# Nanobody substitutions against a prolyl isomerase

The target is a eukaryotic peptidyl-prolyl cis-trans isomerase. The site spans helical and strand surfaces and adjoining loops, which the nanobody meets with CDR1, CDR2 and CDR3.

Target: MGDQLPPGWVKNISKSTGKEYYFNTETQESRWTVPTEEEARSARSNQTSQVRASHILAKHRDSRRPSSWRQENITRSKDEALAIIEGYRKQIENGDATFEQIASKYSDCSSAHKGGDLGFFGRGQMQKAFEDVAFGMTTGEISEPFFTESGCHIVLRTG

Starting nanobody: QVQLVESGGGLVQAGDSLRLSCAASGRTDSVKQYAWFRQAPGKEREFVAAINLVEGLTYYADSVRGRFTISKDNAKNTVNLRMNSLKSEDTAIYYCAAARRVVFRIDRMLEGMDYWGQGTQVTVSS

All structures and binding changes here are computed, not measured. Numbering is sequential along each chain, following no antibody scheme. Substitutions are always in the binder, and each variant is compared with the working design, the best so far.

## Variant 1

Problem: CDR3 Ile106 packs against target Thr138, and its backbone hydrogen-bonds to target Glu141. Would p.Ile106Leu outcompete the starting design?

Solution: No, it is predicted to lose badly. No reliable pose emerges, and the contacts do not explain so large an effect.

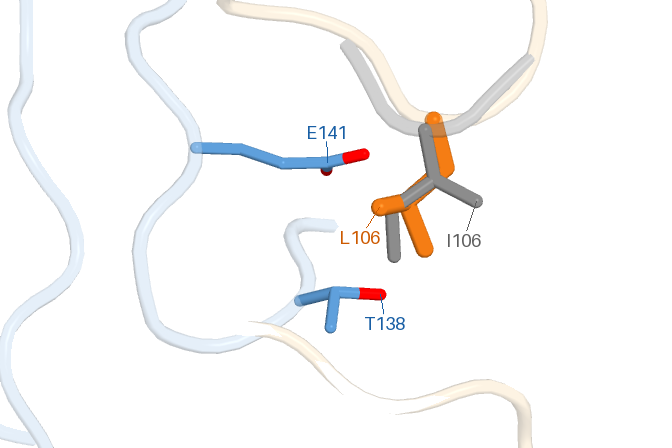
p.Ile106Leu on the earlier pose near target Thr138 and Glu141, with the old side chain gray, the new orange and target residues blue. Each close-up shows one of several predicted models, with close polar atoms joined by dashes; the text goes by what most predictions agree on, which may be fewer bonds.

## Variant 2

Problem: In CDR2, Leu57 rests on target Gly140 and Leu156, while Thr58 grazes target Thr139 and Gly140. Does p.Leu57Phe + p.Thr58Leu leave predicted binding better or worse?

Solution: Much worse, with no dependable pose. Added bulk may crowd the strands, but neither substitution can be singled out.

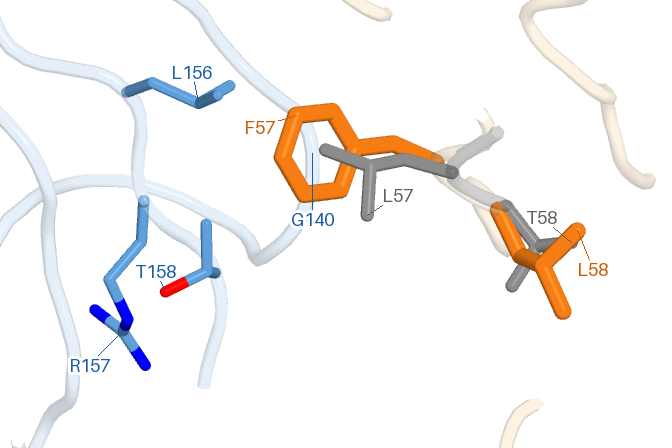
p.Leu57Phe + p.Thr58Leu on the earlier pose, near target Gly140 and Leu156.

## Variant 3

Problem: CDR3 Phe104 lies against target Arg89, Ile92, Glu93 and Ile142; binder Ile106 touches target Thr138 and Glu141. Which way does p.Phe104Asp + p.Ile106Lys push predicted binding?

Solution: Steeply downward, leaving the pose uncertain. Replacing hydrophobic side chains with charges probably sacrifices packing.

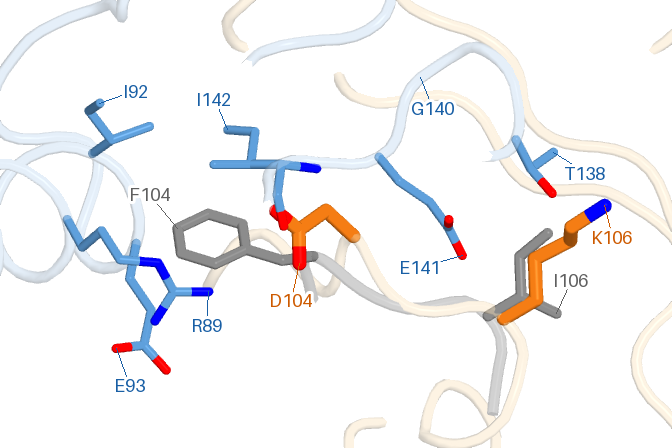
p.Phe104Asp + p.Ile106Lys on the earlier pose, near target Ile92, Thr138 and Ile142.

## Variant 4

Problem: CDR2 Glu55 contacts target Thr98 and Phe99, hydrogen-bonding to the latter's backbone. Is p.Glu55Gln predicted to be beneficial, detrimental or neutral?

Solution: Beneficial, and it joins the working design. Gln55 keeps the hydrogen bond and the packing on target Thr98. Losing the negative charge may ease repulsion from target Glu100.

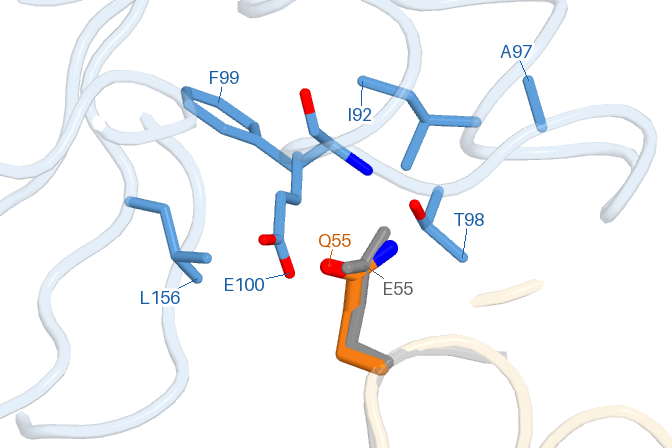
p.Glu55Gln, with the old binder on the new pose, near target Thr98, Phe99 and Glu100.

## Variant 5

Problem: CDR3 Arg101 leans on target Glu93 and hydrogen-bonds to target Asn94. Does p.Arg101Met raise predicted binding?

Solution: It doesn't; it lowers it sharply, and no trustworthy pose remains. Methionine lacks the positive charge and hydrogen-bond donors that probably suit this acidic, polar spot.

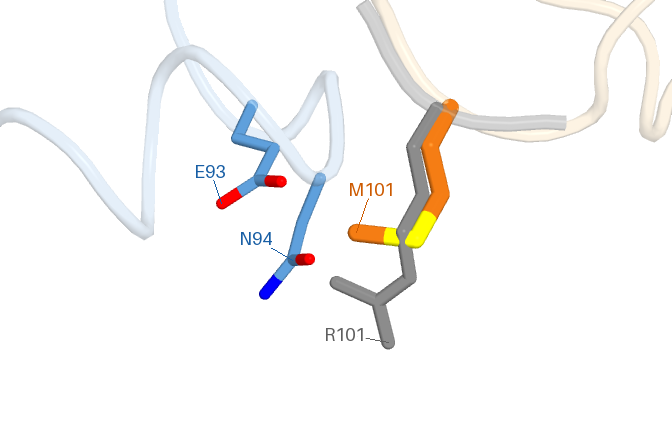
p.Arg101Met near target Glu93 and Asn94.

## Variant 6

Problem: Binder Arg101 still meets target Glu93 and Asn94, while CDR3 Arg105 brushes target Glu141 and Ile142. Up, down or flat: predicted binding after p.Arg101Gln + p.Arg105Ser?

Solution: Far down, without a reliable pose. Both substitutions remove positive charge beside target glutamates, and either could be responsible.

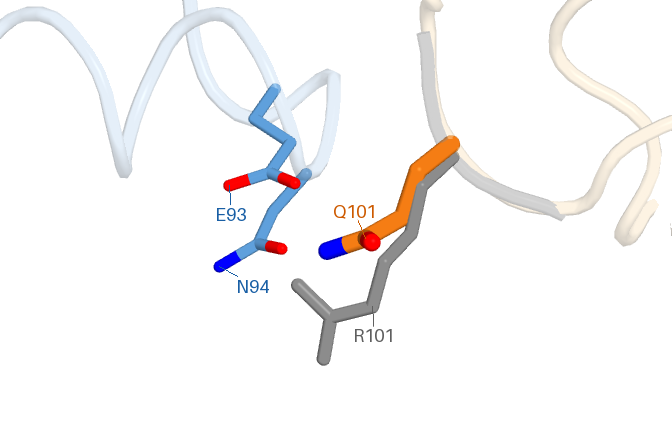
p.Arg101Gln on the earlier pose, near target Glu93 and Asn94.

## Variant 7

Problem: CDR3 Val102 packs against target Glu93, and their backbones hydrogen-bond. Would p.Val102Ile outcompete the working design?

Solution: Yes, it is predicted to, and it is kept. The contacts are unchanged, so the reason is unclear; the extra carbon may improve the fit.

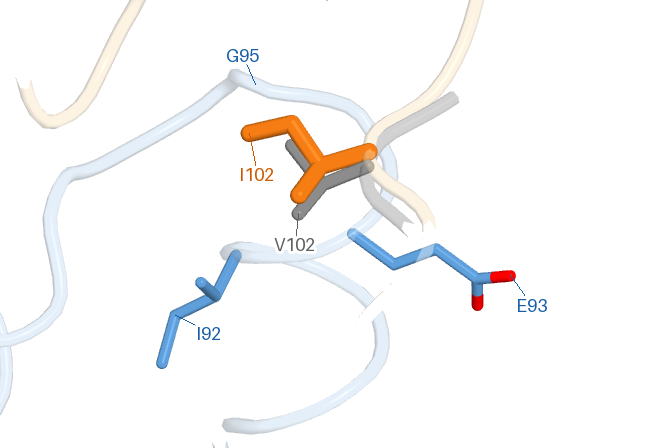
p.Val102Ile near target Ile92, Glu93 and Gly95.

## Variant 8

Problem: Binder Arg101 now salt-bridges target Glu93. Binder Phe104 touches target Arg89, Ile92, Glu93 and Ile142, pairing backbones with the last. Does p.Arg101Lys + p.Phe104Leu leave predicted binding better or worse?

Solution: Better, and both are carried forward. Lys101 trades the salt bridge for a hydrogen bond to target Asn94, while Leu104 loses only target Ile92. Preserving charge and hydrophobicity probably makes the pair acceptable, but neither alone can be credited.

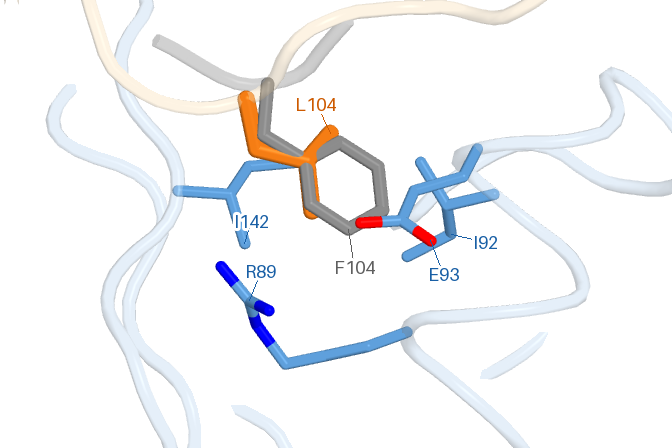
p.Phe104Leu near target Arg89, Ile92, Glu93 and Ile142.

## Variant 9

Problem: Binder Arg105 now packs against target Glu141 and forms a salt bridge with it. Which way does p.Arg105Lys push predicted binding?

Solution: Nowhere much, so arginine stays. Lys105 keeps the packing without the salt bridge, suggesting that this bridge is dispensable.

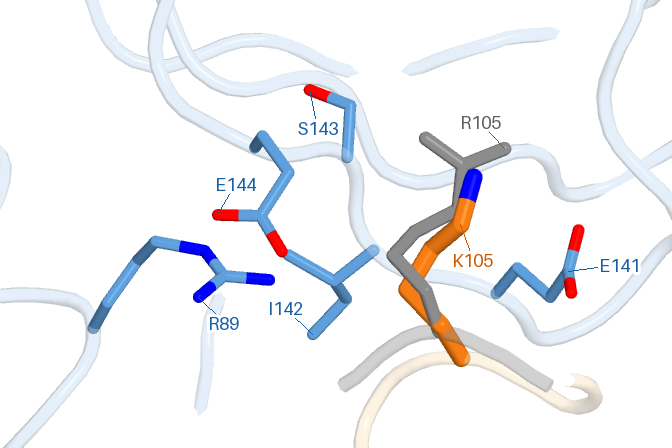
p.Arg105Lys near target Glu141 and Glu144.

## Variant 10

Problem: Binder Gln55 rests against target Thr98. Is p.Gln55Arg predicted to be beneficial, detrimental or neutral?

Solution: Strongly detrimental. Arg55 keeps that contact and salt-bridges target Glu100, but the pose shifts. Binder Leu57 leaves target Leu156, and binder Tyr59 loses its hydrogen bond to target Gly140. The longer side chain apparently displaces CDR2.

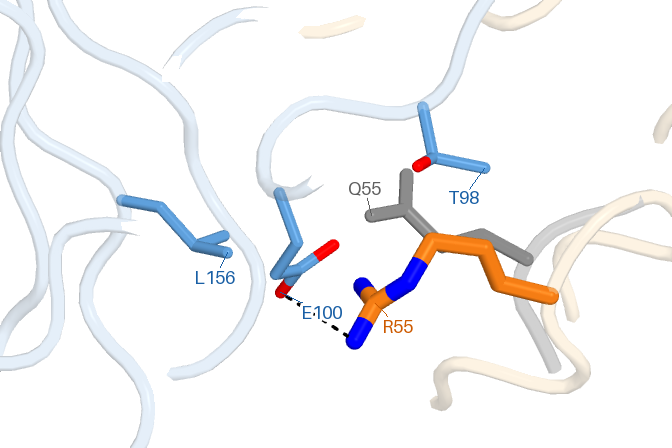
p.Gln55Arg, with the old binder on the new pose, near target Thr98, Glu100 and Leu156.

## Variant 11

Problem: Binder Gln55 again starts against target Thr98. Does p.Gln55Tyr raise predicted binding?

Solution: It doesn't; it lowers it greatly. Tyr55 reaches target Ile92, Thr98 and Phe99, hydrogen-bonding to the last one's backbone. However, the pose moves, parting binder Val54 from target Gly95 and binder Leu104 from target Arg89. The ring is probably too bulky.

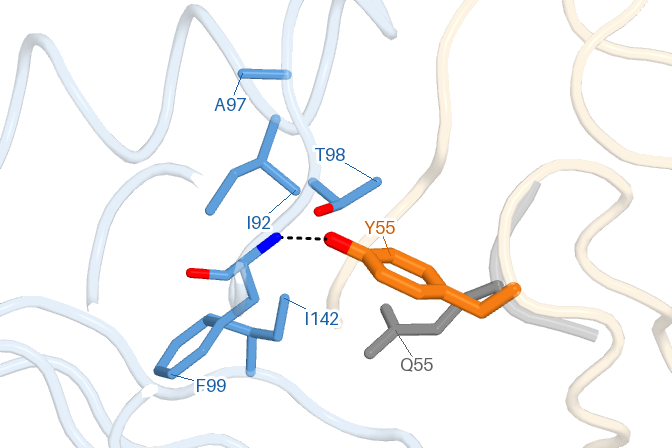
p.Gln55Tyr, with the old binder on the new pose, near target Ile92, Thr98 and Phe99.

## Variant 12

Problem: CDR2 Tyr59 lies on target Gly140 and Glu141, hydrogen-bonding to the glycine's backbone. Up, down or flat: predicted binding after p.Tyr59Trp?

Solution: Down. Trp59 keeps these contacts, but binder Leu57 loses target Leu156, and binder Arg105 loses its salt bridge. The larger ring may disturb its neighbours' fit.

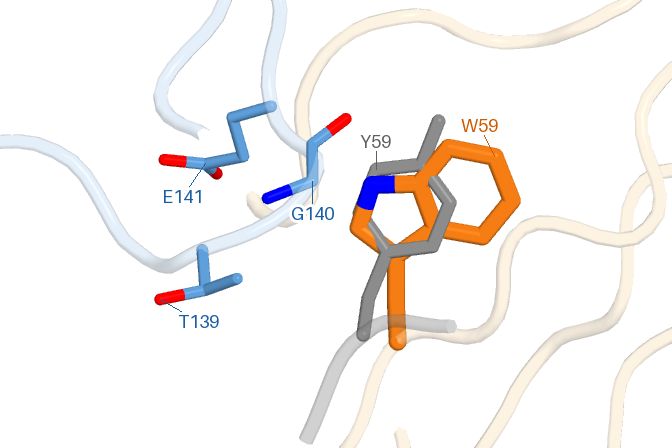
p.Tyr59Trp near target Thr139, Gly140 and Glu141.

## Variant 13

Problem: Binder Leu104 contacts target Arg89, Glu93 and Ile142, pairing backbones with the last. Would p.Leu104Gln outcompete the working design?

Solution: No, it is predicted to lose heavily, with no credible pose. Glutamine is similar in size but polar, suggesting that this position needs hydrophobicity.

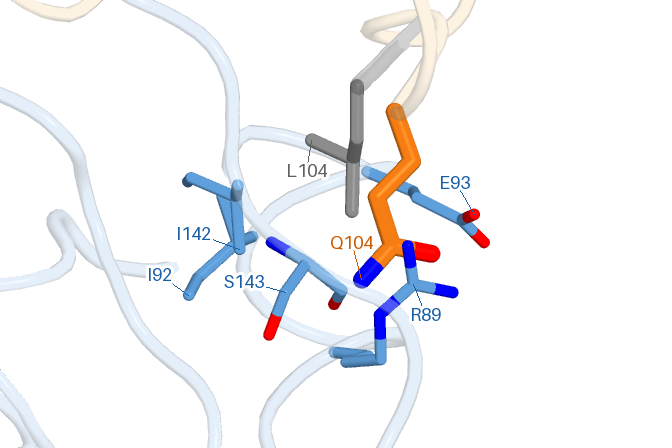
p.Leu104Gln on the earlier pose, near target Arg89, Glu93 and Ile142.

## Variant 14

Problem: Binder Tyr59 still covers target Gly140 and Glu141 and hydrogen-bonds to the glycine. Does p.Tyr59Ile leave predicted binding better or worse?

Solution: Much better, and it enters the working design. Ile59 packs against both residues without the hydrogen bond. Given tryptophan's result, a compact side chain probably fits this strand more closely.

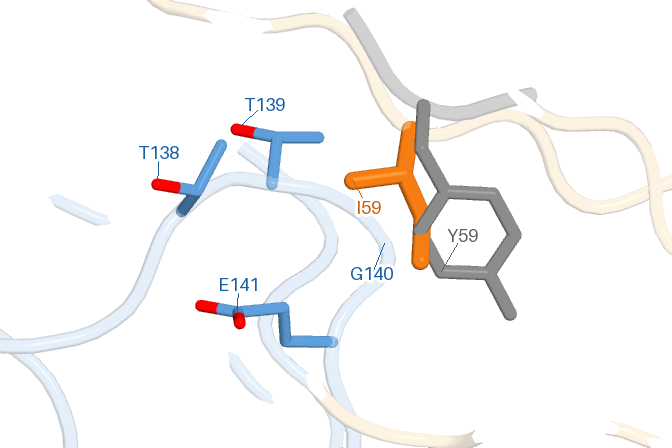
p.Tyr59Ile near target Gly140 and Glu141.

## Variant 15

Problem: Binder Ile106 now packs against target Thr138 and Glu141, its backbone hydrogen-bonding to the glutamate. Which way does p.Ile106Leu push predicted binding this time?

Solution: Nowhere much, so isoleucine stays. Leu106 keeps these contacts, though binder Arg105 stops packing on target Glu141. The intervening gains may let the interface tolerate what it could not in variant 1.

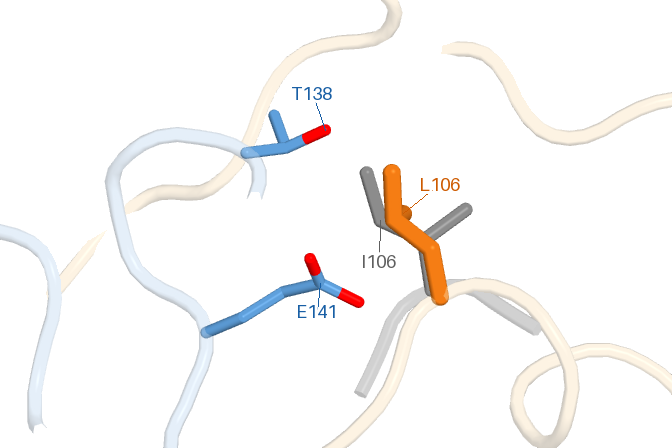
p.Ile106Leu, with the old binder on the new pose, near target Thr138 and Glu141.

## Variant 16

Problem: Binder Thr58 only skims target Thr139 and Gly140. Is p.Thr58Asn predicted to be beneficial, detrimental or neutral?

Solution: Neutral, so threonine stays. Asn58 is equally peripheral, which probably explains this. Binder Leu57 gains target Gly140 and Thr158, and binder Arg65 hydrogen-bonds to target Thr138, but binder Gln55 stops packing on target Thr98.

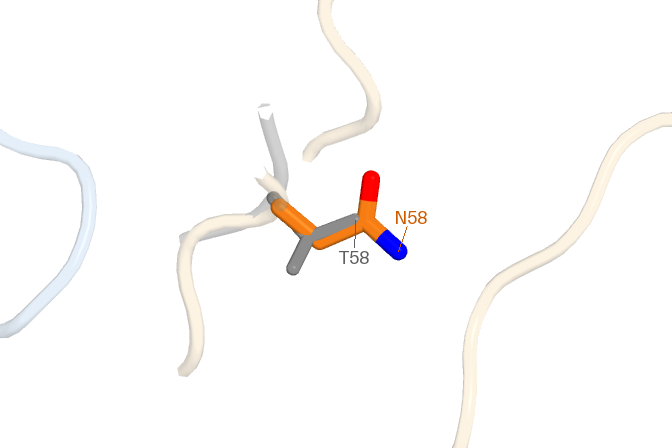
p.Thr58Asn, with no target residue close enough to draw.

## Variant 17

Problem: Binder Ile102 packs and pairs backbones with target Glu93; binder Arg105 contacts and salt-bridges target Glu141. Does p.Ile102Val + p.Arg105Tyr raise predicted binding?

Solution: It doesn't; it lowers it sharply. Val102 keeps its contacts. Tyr105 touches target Glu141 and Glu144, exchanging the salt bridge for a hydrogen bond to the latter. Binder Gln55 gains packing on target Phe99, while binder Ile106 loses packing on target Glu141. Undoing variant 7 and removing a positive charge may both contribute.

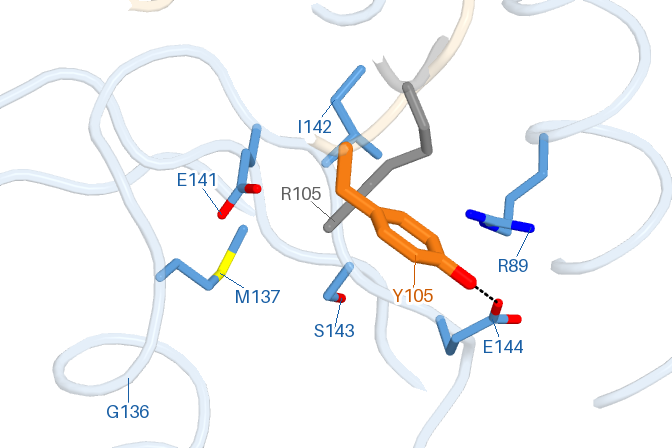
p.Arg105Tyr near target Glu141 and Glu144.

## What this target wants

The best design is variant 14, carrying p.Glu55Gln + p.Tyr59Ile + p.Arg101Lys + p.Val102Ile + p.Phe104Leu. Its interface is confidently modelled, and its predicted binding is far better than the start's.

Final nanobody: QVQLVESGGGLVQAGDSLRLSCAASGRTDSVKQYAWFRQAPGKEREFVAAINLVQGLTIYADSVRGRFTISKDNAKNTVNLRMNSLKSEDTAIYYCAAARKIVLRIDRMLEGMDYWGQGTQVTVSS

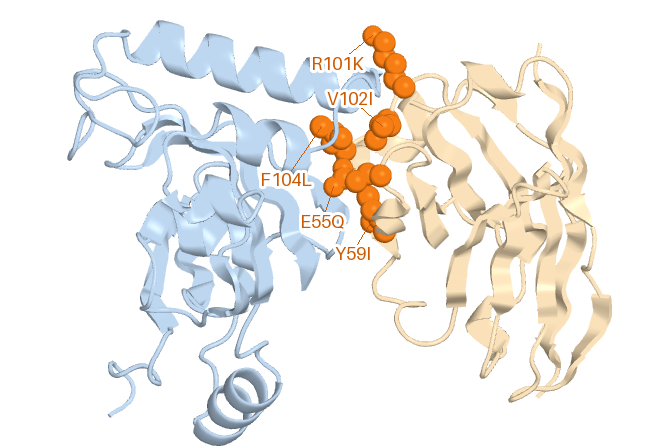
The final complex, with target pale blue, binder pale orange and side chains that differ from the start as orange spheres.

In CDR3, the predictions favor hydrophobic side chains at binder positions 102, 104 and 106, whose backbones hydrogen-bond to target Glu93, Ile142 and Glu141 respectively. Isoleucine suits 102 and 106, and leucine suits 104. Positive charge appears preferable at binder positions 101 and 105, although Lys101 makes no clear contact in the final model.

In CDR2, they favor glutamine at binder position 55, which in the final model hydrogen-bonds to target Glu100 and the backbone of target Phe99. They also favor compact Ile59 against target Gly140 and Glu141. Binder Val54 and Leu57 complete the interface on target Gly95 and Leu156.

The predictions argue against bulky residues at binder positions 55 and 59, polar ones at 104, and extra contacts that come at the cost of the pose.